The starting design is a 119-residue nanobody modelled against a glutathione S-transferase family protein from Alphaproteobacteria. Structures and outcomes alike are computed here, not measured in an assay.

The target: MTEKSPALVLFTGPTSPFARMAQVVGTELGIAFESRTIDVYSAEFLDEFNPLRQIPTLVIDGKTAIFDSRTIFAYFDAISGKSSFSPGDDFAQMSRISLFLGLTEACLHYRMSIILPENERSEANIEKLRVRMNRSLDFLEAHAQETTEGNFRLEQIVAACTLEYIDYRYSHEWRLRCPRLDTWVKTFSQRPSMMESRPSE

The starting nanobody: QVQLVESGGGLVQAGGSLRLSCGASGTDSPPHRMGWYRQASGKQRELVASITIYGNIKYADSVKGRFTISRDNAKNTVYLQMNSLKPEDTAVYYCKALGIYNGFVSWYWGQGTQVTVSS

Structure prediction before any mutation:
Amino acid sequence: MTEKSPALVLFTGPTSPFARMAQVVGTELGIAFESRTIDVYSAEFLDEFNPLRQIPTLVIDGKTAIFDSRTIFAYFDAISGKSSFSPGDDFAQMSRISLFLGLTEACLHYRMSIILPENERSEANIEKLRVRMNRSLDFLEAHAQETTEGNFRLEQIVAACTLEYIDYRYSHEWRLRCPRLDTWVKTFSQRPSMMESRPSE
Amino acid sequence: QVQLVESGGGLVQAGGSLRLSCGASGTDSPPHRMGWYRQASGKQRELVASITIYGNIKYADSVKGRFTISRDNAKNTVYLQMNSLKPEDTAVYYCKALGIYNGFVSWYWGQGTQVTVSS
Repeated sequence: MTEKSPALVLFTGPTSPFARMAQVVGTELGIAFESRTIDVYSAEFLDEFNPLRQIPTLVIDGKTAIFDSRTIFAYFDAISGKSSFSPGDDFAQMSRISLFLGLTEACLHYRMSIILPENERSEANIEKLRVRMNRSLDFLEAHAQETTEGNFRLEQIVAACTLEYIDYRYSHEWRLRCPRLDTWVKTFSQRPSMMESRPSE
Repeated sequence: QVQLVESGGGLVQAGGSLRLSCGASGTDSPPHRMGWYRQASGKQRELVASITIYGNIKYADSVKGRFTISRDNAKNTVYLQMNSLKPEDTAVYYCKALGIYNGFVSWYWGQGTQVTVSS
């Protein structure tokens, strides 16, 4: 009896941390999908699937779209059948995932601000983002055991992708600030899924 | 519209066997996950077994070794072979499927089929 698998296409970009998270989740859960790298700024075709024209966007059988990254994580978990991956009702883990995602978003906004011409930047906003990122890192480091120990799970993928995005777009200095997270991510990043999806470097 | 129809329930003596079937219709593609849940009188609905389109299977601890889930993707049908039935297995058994309809992914439930195991 031949099983028919859905045709899953994950639209990604070379530097998107959220698309990377979705790719790593899908790979680690054993989901069969095609990663298709696009230039989101020129990808008019995506508007029919995701009106925000954002990545990641998962397209099922060329017709049904799922977005944003959190919804894609949930969908991959649902079709994998693996146990203990998603947090369920663990509100503390859910909050840490939200914090890592928010830290990633702050880093993205920081990047978008600093690439503007100097006369178009808001130095107050850049400083606010820097303070937010550093405060968030300090909080996560103070509770590092909550992330670094325990079973392999969604939080750890989100954390590792976040920390490596900070290296890529903000600073390597977080590693001195966060020695426990640094030690952990150096090992976690050796997973094939993490190595294969590293931002274009 | 996605519909899930269960069959195969009934009354059986302890130690006996039943085979449940659930057919999915109206979905735009084969359901990516199908499973069986049960609800005993006065209790919450609980997972019994599930199977993904990739063949990954999960069982509740209380049924491992006695129940076998399988699926036929060509027919969009999931089966539950229940062996060595115990009075504690008495419940309404519900089919659940992760279906796609009209551009959306959602969970769907069947109406349920009664399984009664007499001592």

Numbering runs sequentially along each chain, not by an antibody scheme. The nanobody sits on a target helix bearing Y75, A78 and I79. Its CDR1 meets that helix through H32 and R33. CDR2 spans the helix end, the following loop at target S80 and the target's N-terminal stretch, while CDR3 covers target Y75 and the strand residues I60, T64 and I66. Each variant is made from, and compared with, the best design so far, called the parent.

Binder V105 in CDR3 rests against target I66 and Y75. How does V105S rate for predicted binding?

Harmful, most likely, so it is dropped. No reliable pose emerges, but a small polar serine is probably a poor partner for these hydrophobic side chains.

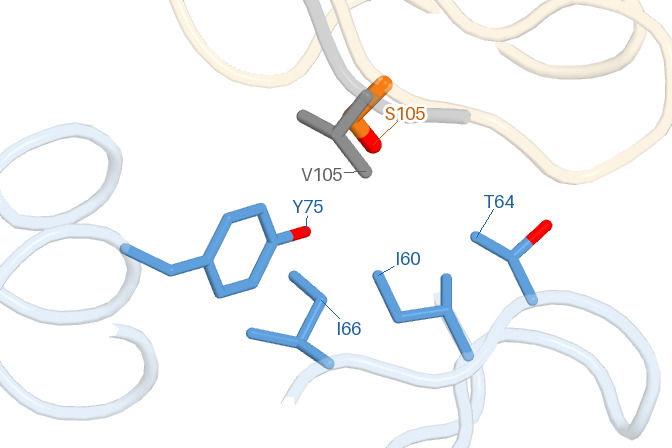
V105S is laid onto the parent's pose, with the old side chain gray, the new one orange and target I60, T64, I66 and Y75 blue. These views use one predicted model apiece and draw its polar contacts as dashes; the text counts only contacts that most of the models share.

Binder T52 in CDR2 touches target I79 and hydrogen-bonds to its backbone. Does T52I compromise binding?

Yes, predicted binding is compromised, and the parent stays. The variant cannot be placed with confidence. Isoleucine lacks threonine's hydroxyl, so it may leave the target backbone without a polar partner.

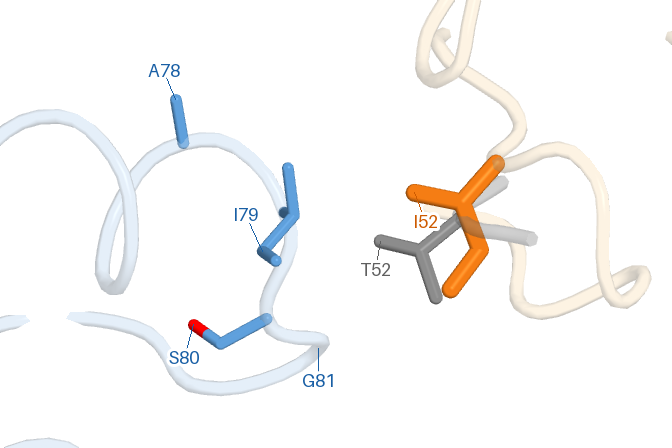
T52I is shown beside target A78, I79, S80 and G81.

Binder N56 in CDR2 lies against target S80 and hydrogen-bonds to its backbone. Is binding enhanced by N56T?

No, it is predicted to be essentially unaltered, and the change is not kept. Threonine touches target G81 instead, suggesting that the S80 bond is dispensable in this parent.

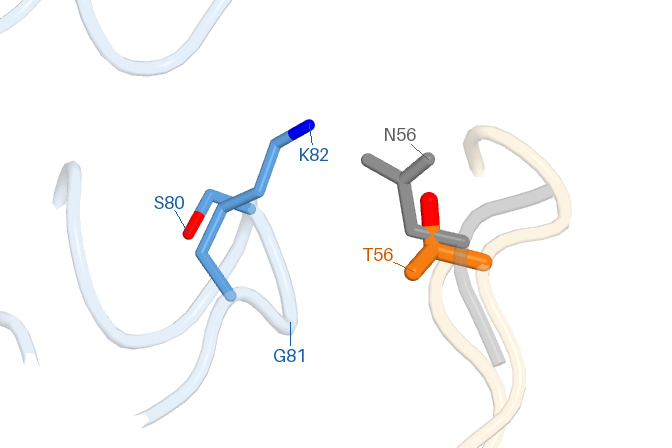
N56T is shown with target S80, G81 and K82.

In the binder's CDR2, Y54 contacts target I31 and I79 and K58 grazes S83, while F104 in CDR3 brushes target T64. How do Y54H, K58Y and F104E rate together?

Most likely harmful to predicted binding, so none is kept. The pose is uncertain. A more polar histidine may suit the two isoleucines poorly, but no single change can be blamed.

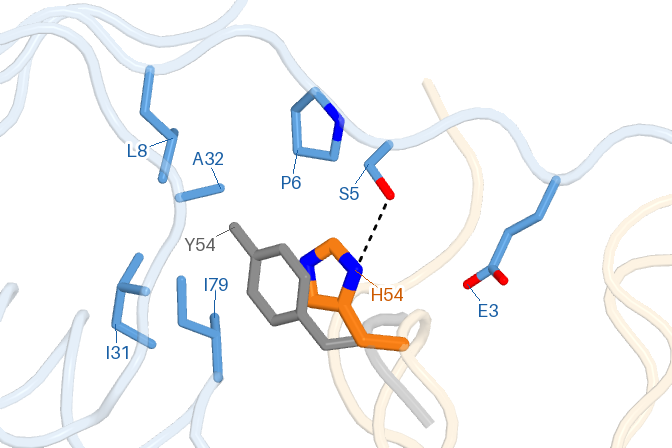
Y54H is shown among target E3, S5, P6, L8, I31, A32 and I79.

Does N56R, replacing the binder asparagine that bonds to the backbone of target S80, compromise binding?

No, modelled binding is about the same, and the parent stays. Arginine hydrogen-bonds to the backbones of target L29 and S80 but comes near the positive K82, so repulsion may offset any gain. Binder Y54 also picks up target S5, while binder I53 loses target K4.

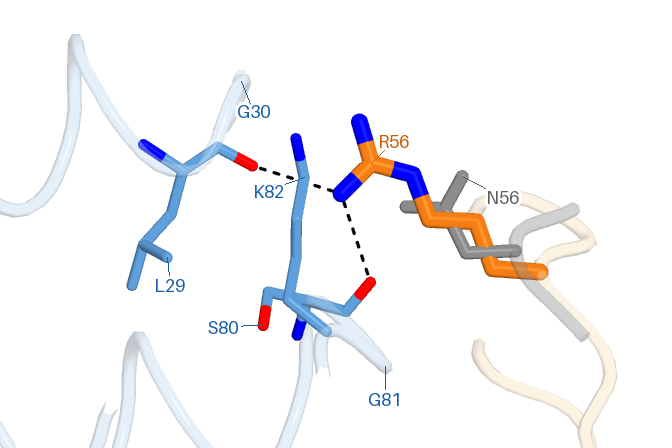
N56R is shown with target L29, G30, S80, G81 and K82.

Binder I53 in CDR2 lies along target K4, S5 and P6, binder N56 bonds to target S80, and binder V105 meets target I66 and Y75. Is binding enhanced by combining I53L, N56D and V105Y?

No, it is predicted to be diminished, and all three are discarded. No dependable pose is found. Tyrosine might crowd the valine's site, though the new charge or the reshaped residue 53 could equally be responsible.

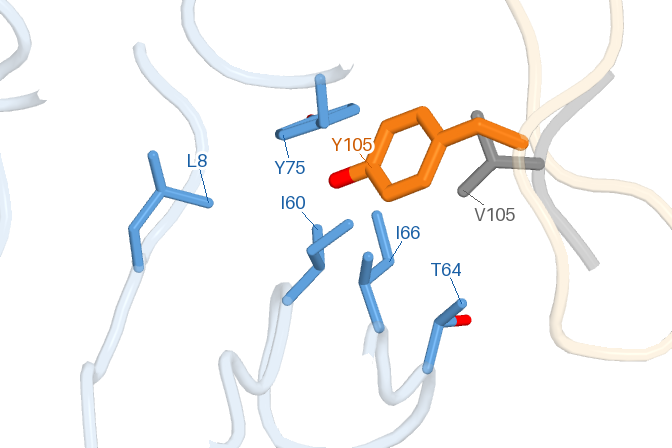
V105Y is laid onto the parent's pose near target L8, I60, T64, I66 and Y75.

Binder F104 only brushes target T64. How does F104L rate?

Harmful, most likely, to computed binding, and phenylalanine stays. The variant has no settled pose, and so faint an original contact does not explain the loss.

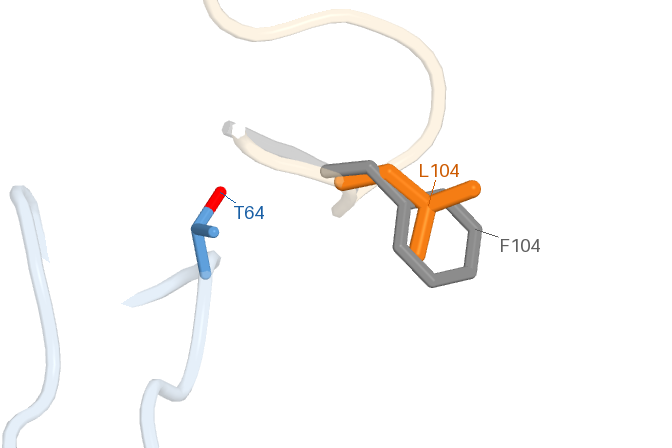
F104L is shown next to target T64.

Binder Y54 leans on target I31 and I79. Does Y54L compromise binding?

It doesn't; it greatly strengthens predicted binding, and this variant becomes the parent. Leucine keeps I79 but gives up I31. Binder H32, I53 and V105 also lose contact with target I79, K4 and Y75, respectively. These losses do not explain the gain, though a compact aliphatic side chain may fit beside I79 more comfortably than a ring.

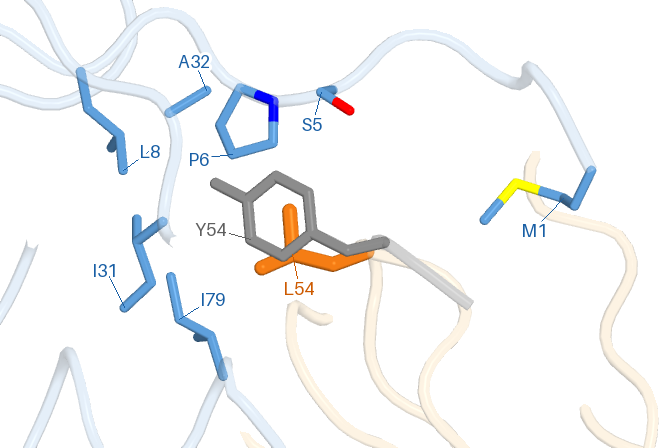
Y54L is shown among target M1, S5, P6, L8, I31, A32 and I79.

Binder L54 now sits against target I79. Is binding enhanced by L54I?

No, it is sharply diminished in the prediction, so leucine stays. Isoleucine only skims target G30, I31, I79 and S80. The two residues are isomers, which points to shape: branching nearer the backbone probably prevents a snug fit.

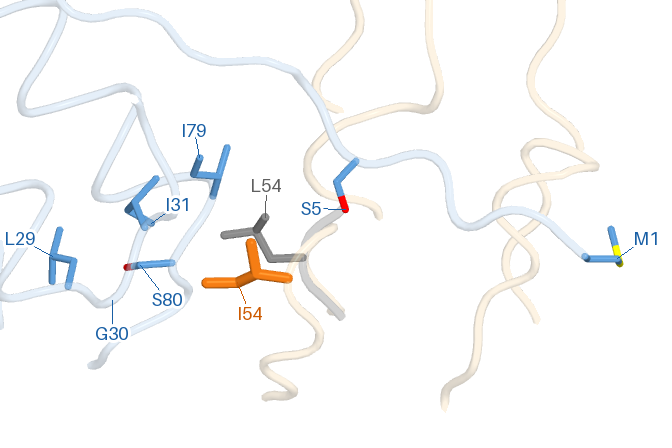
L54I is shown with target M1, S5, L29, G30, I31, I79 and S80.

Binder L98 in CDR3 presses on target Y75. How does L98F rate?

Very harmful to predicted binding, most likely, and it is dropped. The variant's placement is unclear. Although aromatic rings can stack, there may be too little room beside Y75 for a larger, rigid side chain.

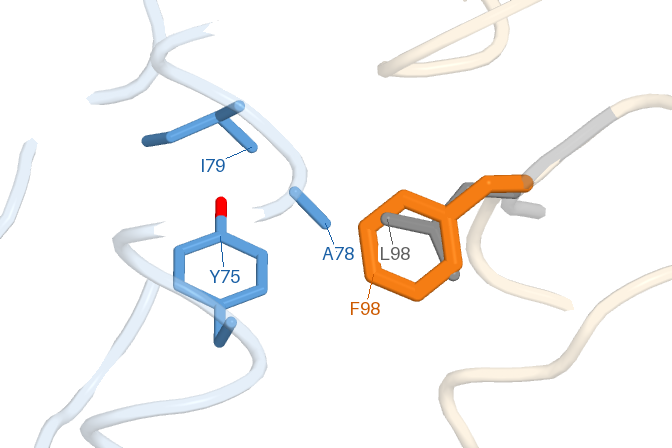
L98F is shown beside target Y75, A78 and I79.

Binder T52 still touches target I79 and bonds to its backbone. Does T52N compromise binding?

Yes, predicted binding is severely compromised, and the parent stays. No trustworthy pose results. Asparagine can form hydrogen bonds, but its different reach may not suit the surroundings this parent provides.

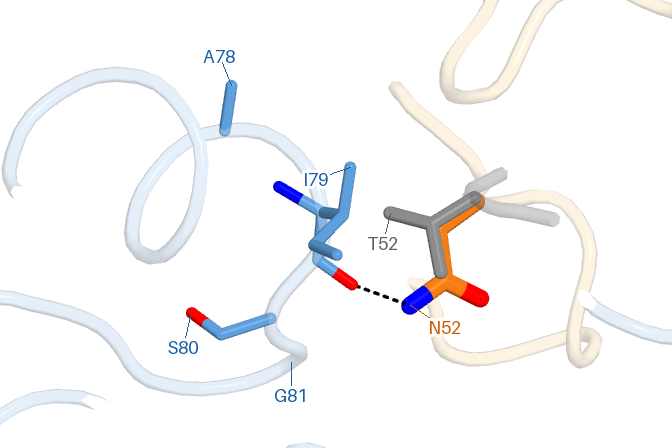
T52N is shown with target A78, I79, S80 and G81.

Is binding enhanced by N56L, which replaces the binder amide that touches and bonds to target S80?

No, modelled binding is diminished, and asparagine stays. Leucine rests on target G81. Binder R33 and K58 gain bonds to the backbones of target S80 and K82, respectively, but binder T52 loses its bond to target I79, and binder L54 trades I79 for target S5. The looser hold on I79 plausibly outweighs the additions.

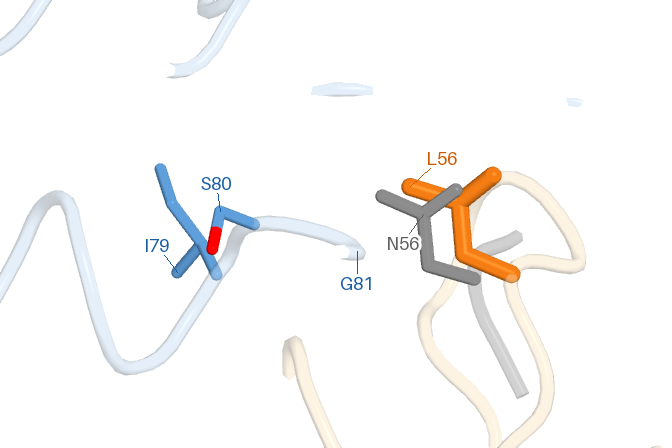
N56L is shown near target I79, S80 and G81.

In this parent, binder V105 contacts only target I66. How does V105L rate?

Beneficial, most likely, for predicted binding, and it is carried forward. Leucine reaches both target I66 and Y75, and the backbone of binder G103 gains a hydrogen bond to target T64. The longer side chain seems to bridge the hydrophobic surface between strand and helix.

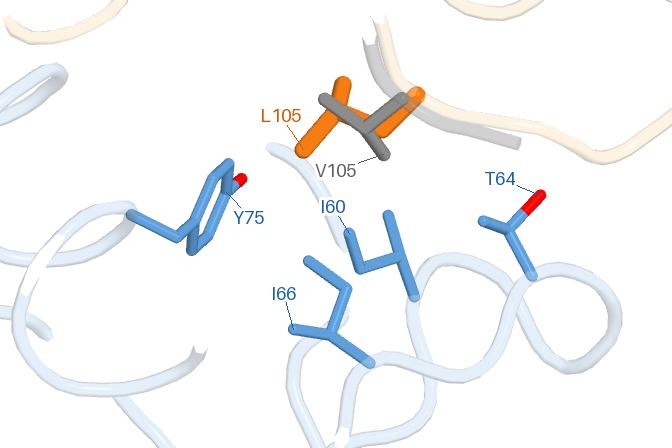
V105L is shown with target I60, T64, I66 and Y75.

Binder R33 bonds to the backbone of target A78, binder T52 touches and bonds to target I79, and binder F104 grazes target T64. Do R33Y, T52N and F104I together compromise binding?

They don't; they are predicted to strengthen it, and all three enter the parent. N52 hydrogen-bonds to the backbones of target A78, I79 and S80 while still touching I79. Y33 and I104 only brush target A78 and T64, respectively. Binder N56 moves its bond from target S80 to I79, and both it and binder K58 gain contact with target G81.

An amide suits the exposed backbone at a helix end, yet T52N alone fares badly in an earlier parent. Perhaps removing R33 frees A78 for the asparagine, but binder I104 or the inherited L105 could also matter, so no one change earns the credit.

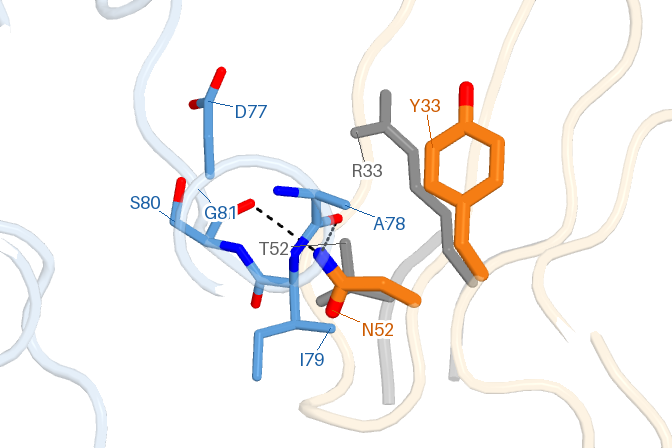
T52N and R33Y are shown with target D77, A78, I79, S80 and G81.

Binder W107 in CDR3 lies against target A78. Is binding enhanced by W107M?

No, it is expected to be greatly diminished, and tryptophan stays. Methionine makes no lasting contact with the target. A broad, rigid ring probably covers the small alanine in a way that a thin, flexible chain cannot.

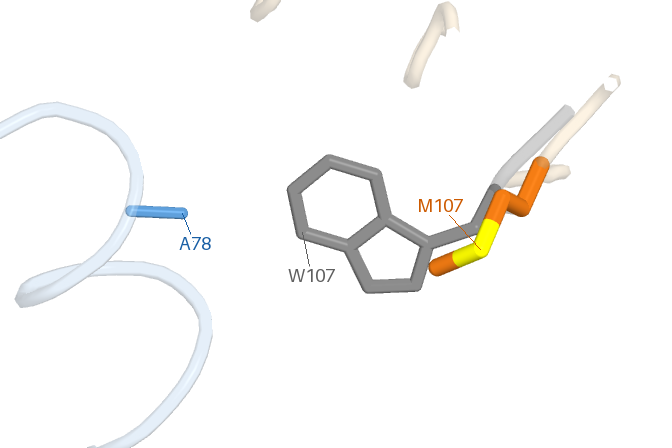
W107M is shown beside target A78.

Binder G103 in CDR3 hydrogen-bonds through its backbone to target T64. How does G103A rate?

Most likely harmful to computed binding, so glycine stays. Alanine keeps the bond, leaving the loss unexplained by contacts. The loop may favor a backbone shape that glycine adopts more easily.

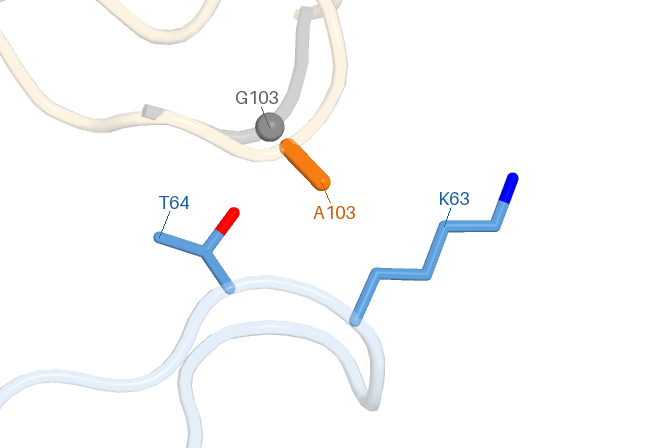
G103A is shown with target K63 and T64.

Binder H32 touches target P6 and Y75 and hydrogen-bonds to the latter. Binder I53 also meets P6, while binder K58 touches target G81 and bonds to the backbone of target K82. Do H32W, I53L and K58Q compromise binding?

Yes, predicted binding is badly compromised, and none is kept. The variant cannot be positioned reliably. Tryptophan may be too bulky to preserve histidine's bond, but its effect cannot be separated from those of the other changes.

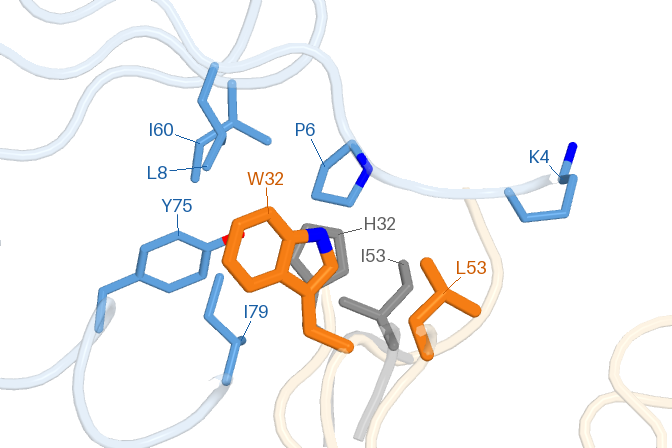
H32W and I53L are laid onto the parent's pose near target K4, P6, L8, I60, Y75 and I79.

The best design overall carries R33Y, T52N, Y54L, F104I and V105L. Its interface is modelled with confidence, and it is predicted to bind far better than the start.

Its sequence: QVQLVESGGGLVQAGGSLRLSCGASGTDSPPHYMGWYRQASGKQRELVASINILGNIKYADSVKGRFTISRDNAKNTVYLQMNSLKPEDTAVYYCKALGIYNGILSWYWGQGTQVTVSS

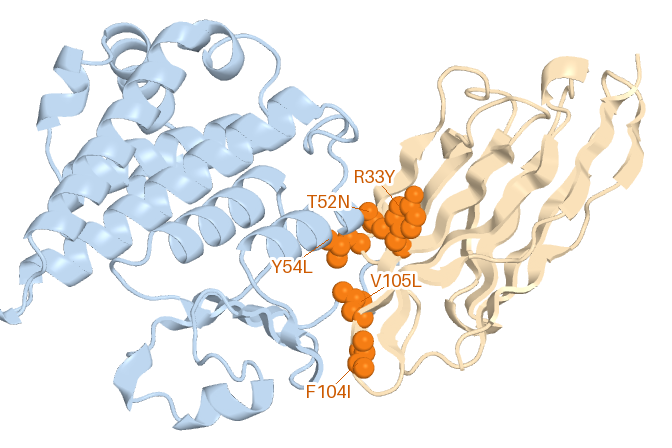
The whole final complex is shown with the target pale blue, the binder pale orange and the side chains that differ from the start as orange spheres.

The predictions favor a binder that fits hydrophobic side chains closely around the target helix: leucine at 54 against target I79, leucine at 98 against Y75, leucine at 105 across I66 and Y75, and tryptophan at 107 over A78. Binder H32 bonds to target Y75 and joins binder I53 at target P6, while binder I100 and G103 hold target T64.

Where the helix ends, they favor polar partners for the target backbone from A78 to K82, supplied by binder N52, N56 and K58. Asparagine at 52 succeeds only in the design that also has Y33, I104 and L105. Position 56 tolerates threonine or arginine in the starting design.

On the binder, the predictions argue against isoleucine at 52 or 54, leucine at 56 or 104, phenylalanine at 98, alanine at 103, serine at 105 and methionine at 107. Side-chain shape and surroundings appear to matter more to this target than simply adding bulk or contacts.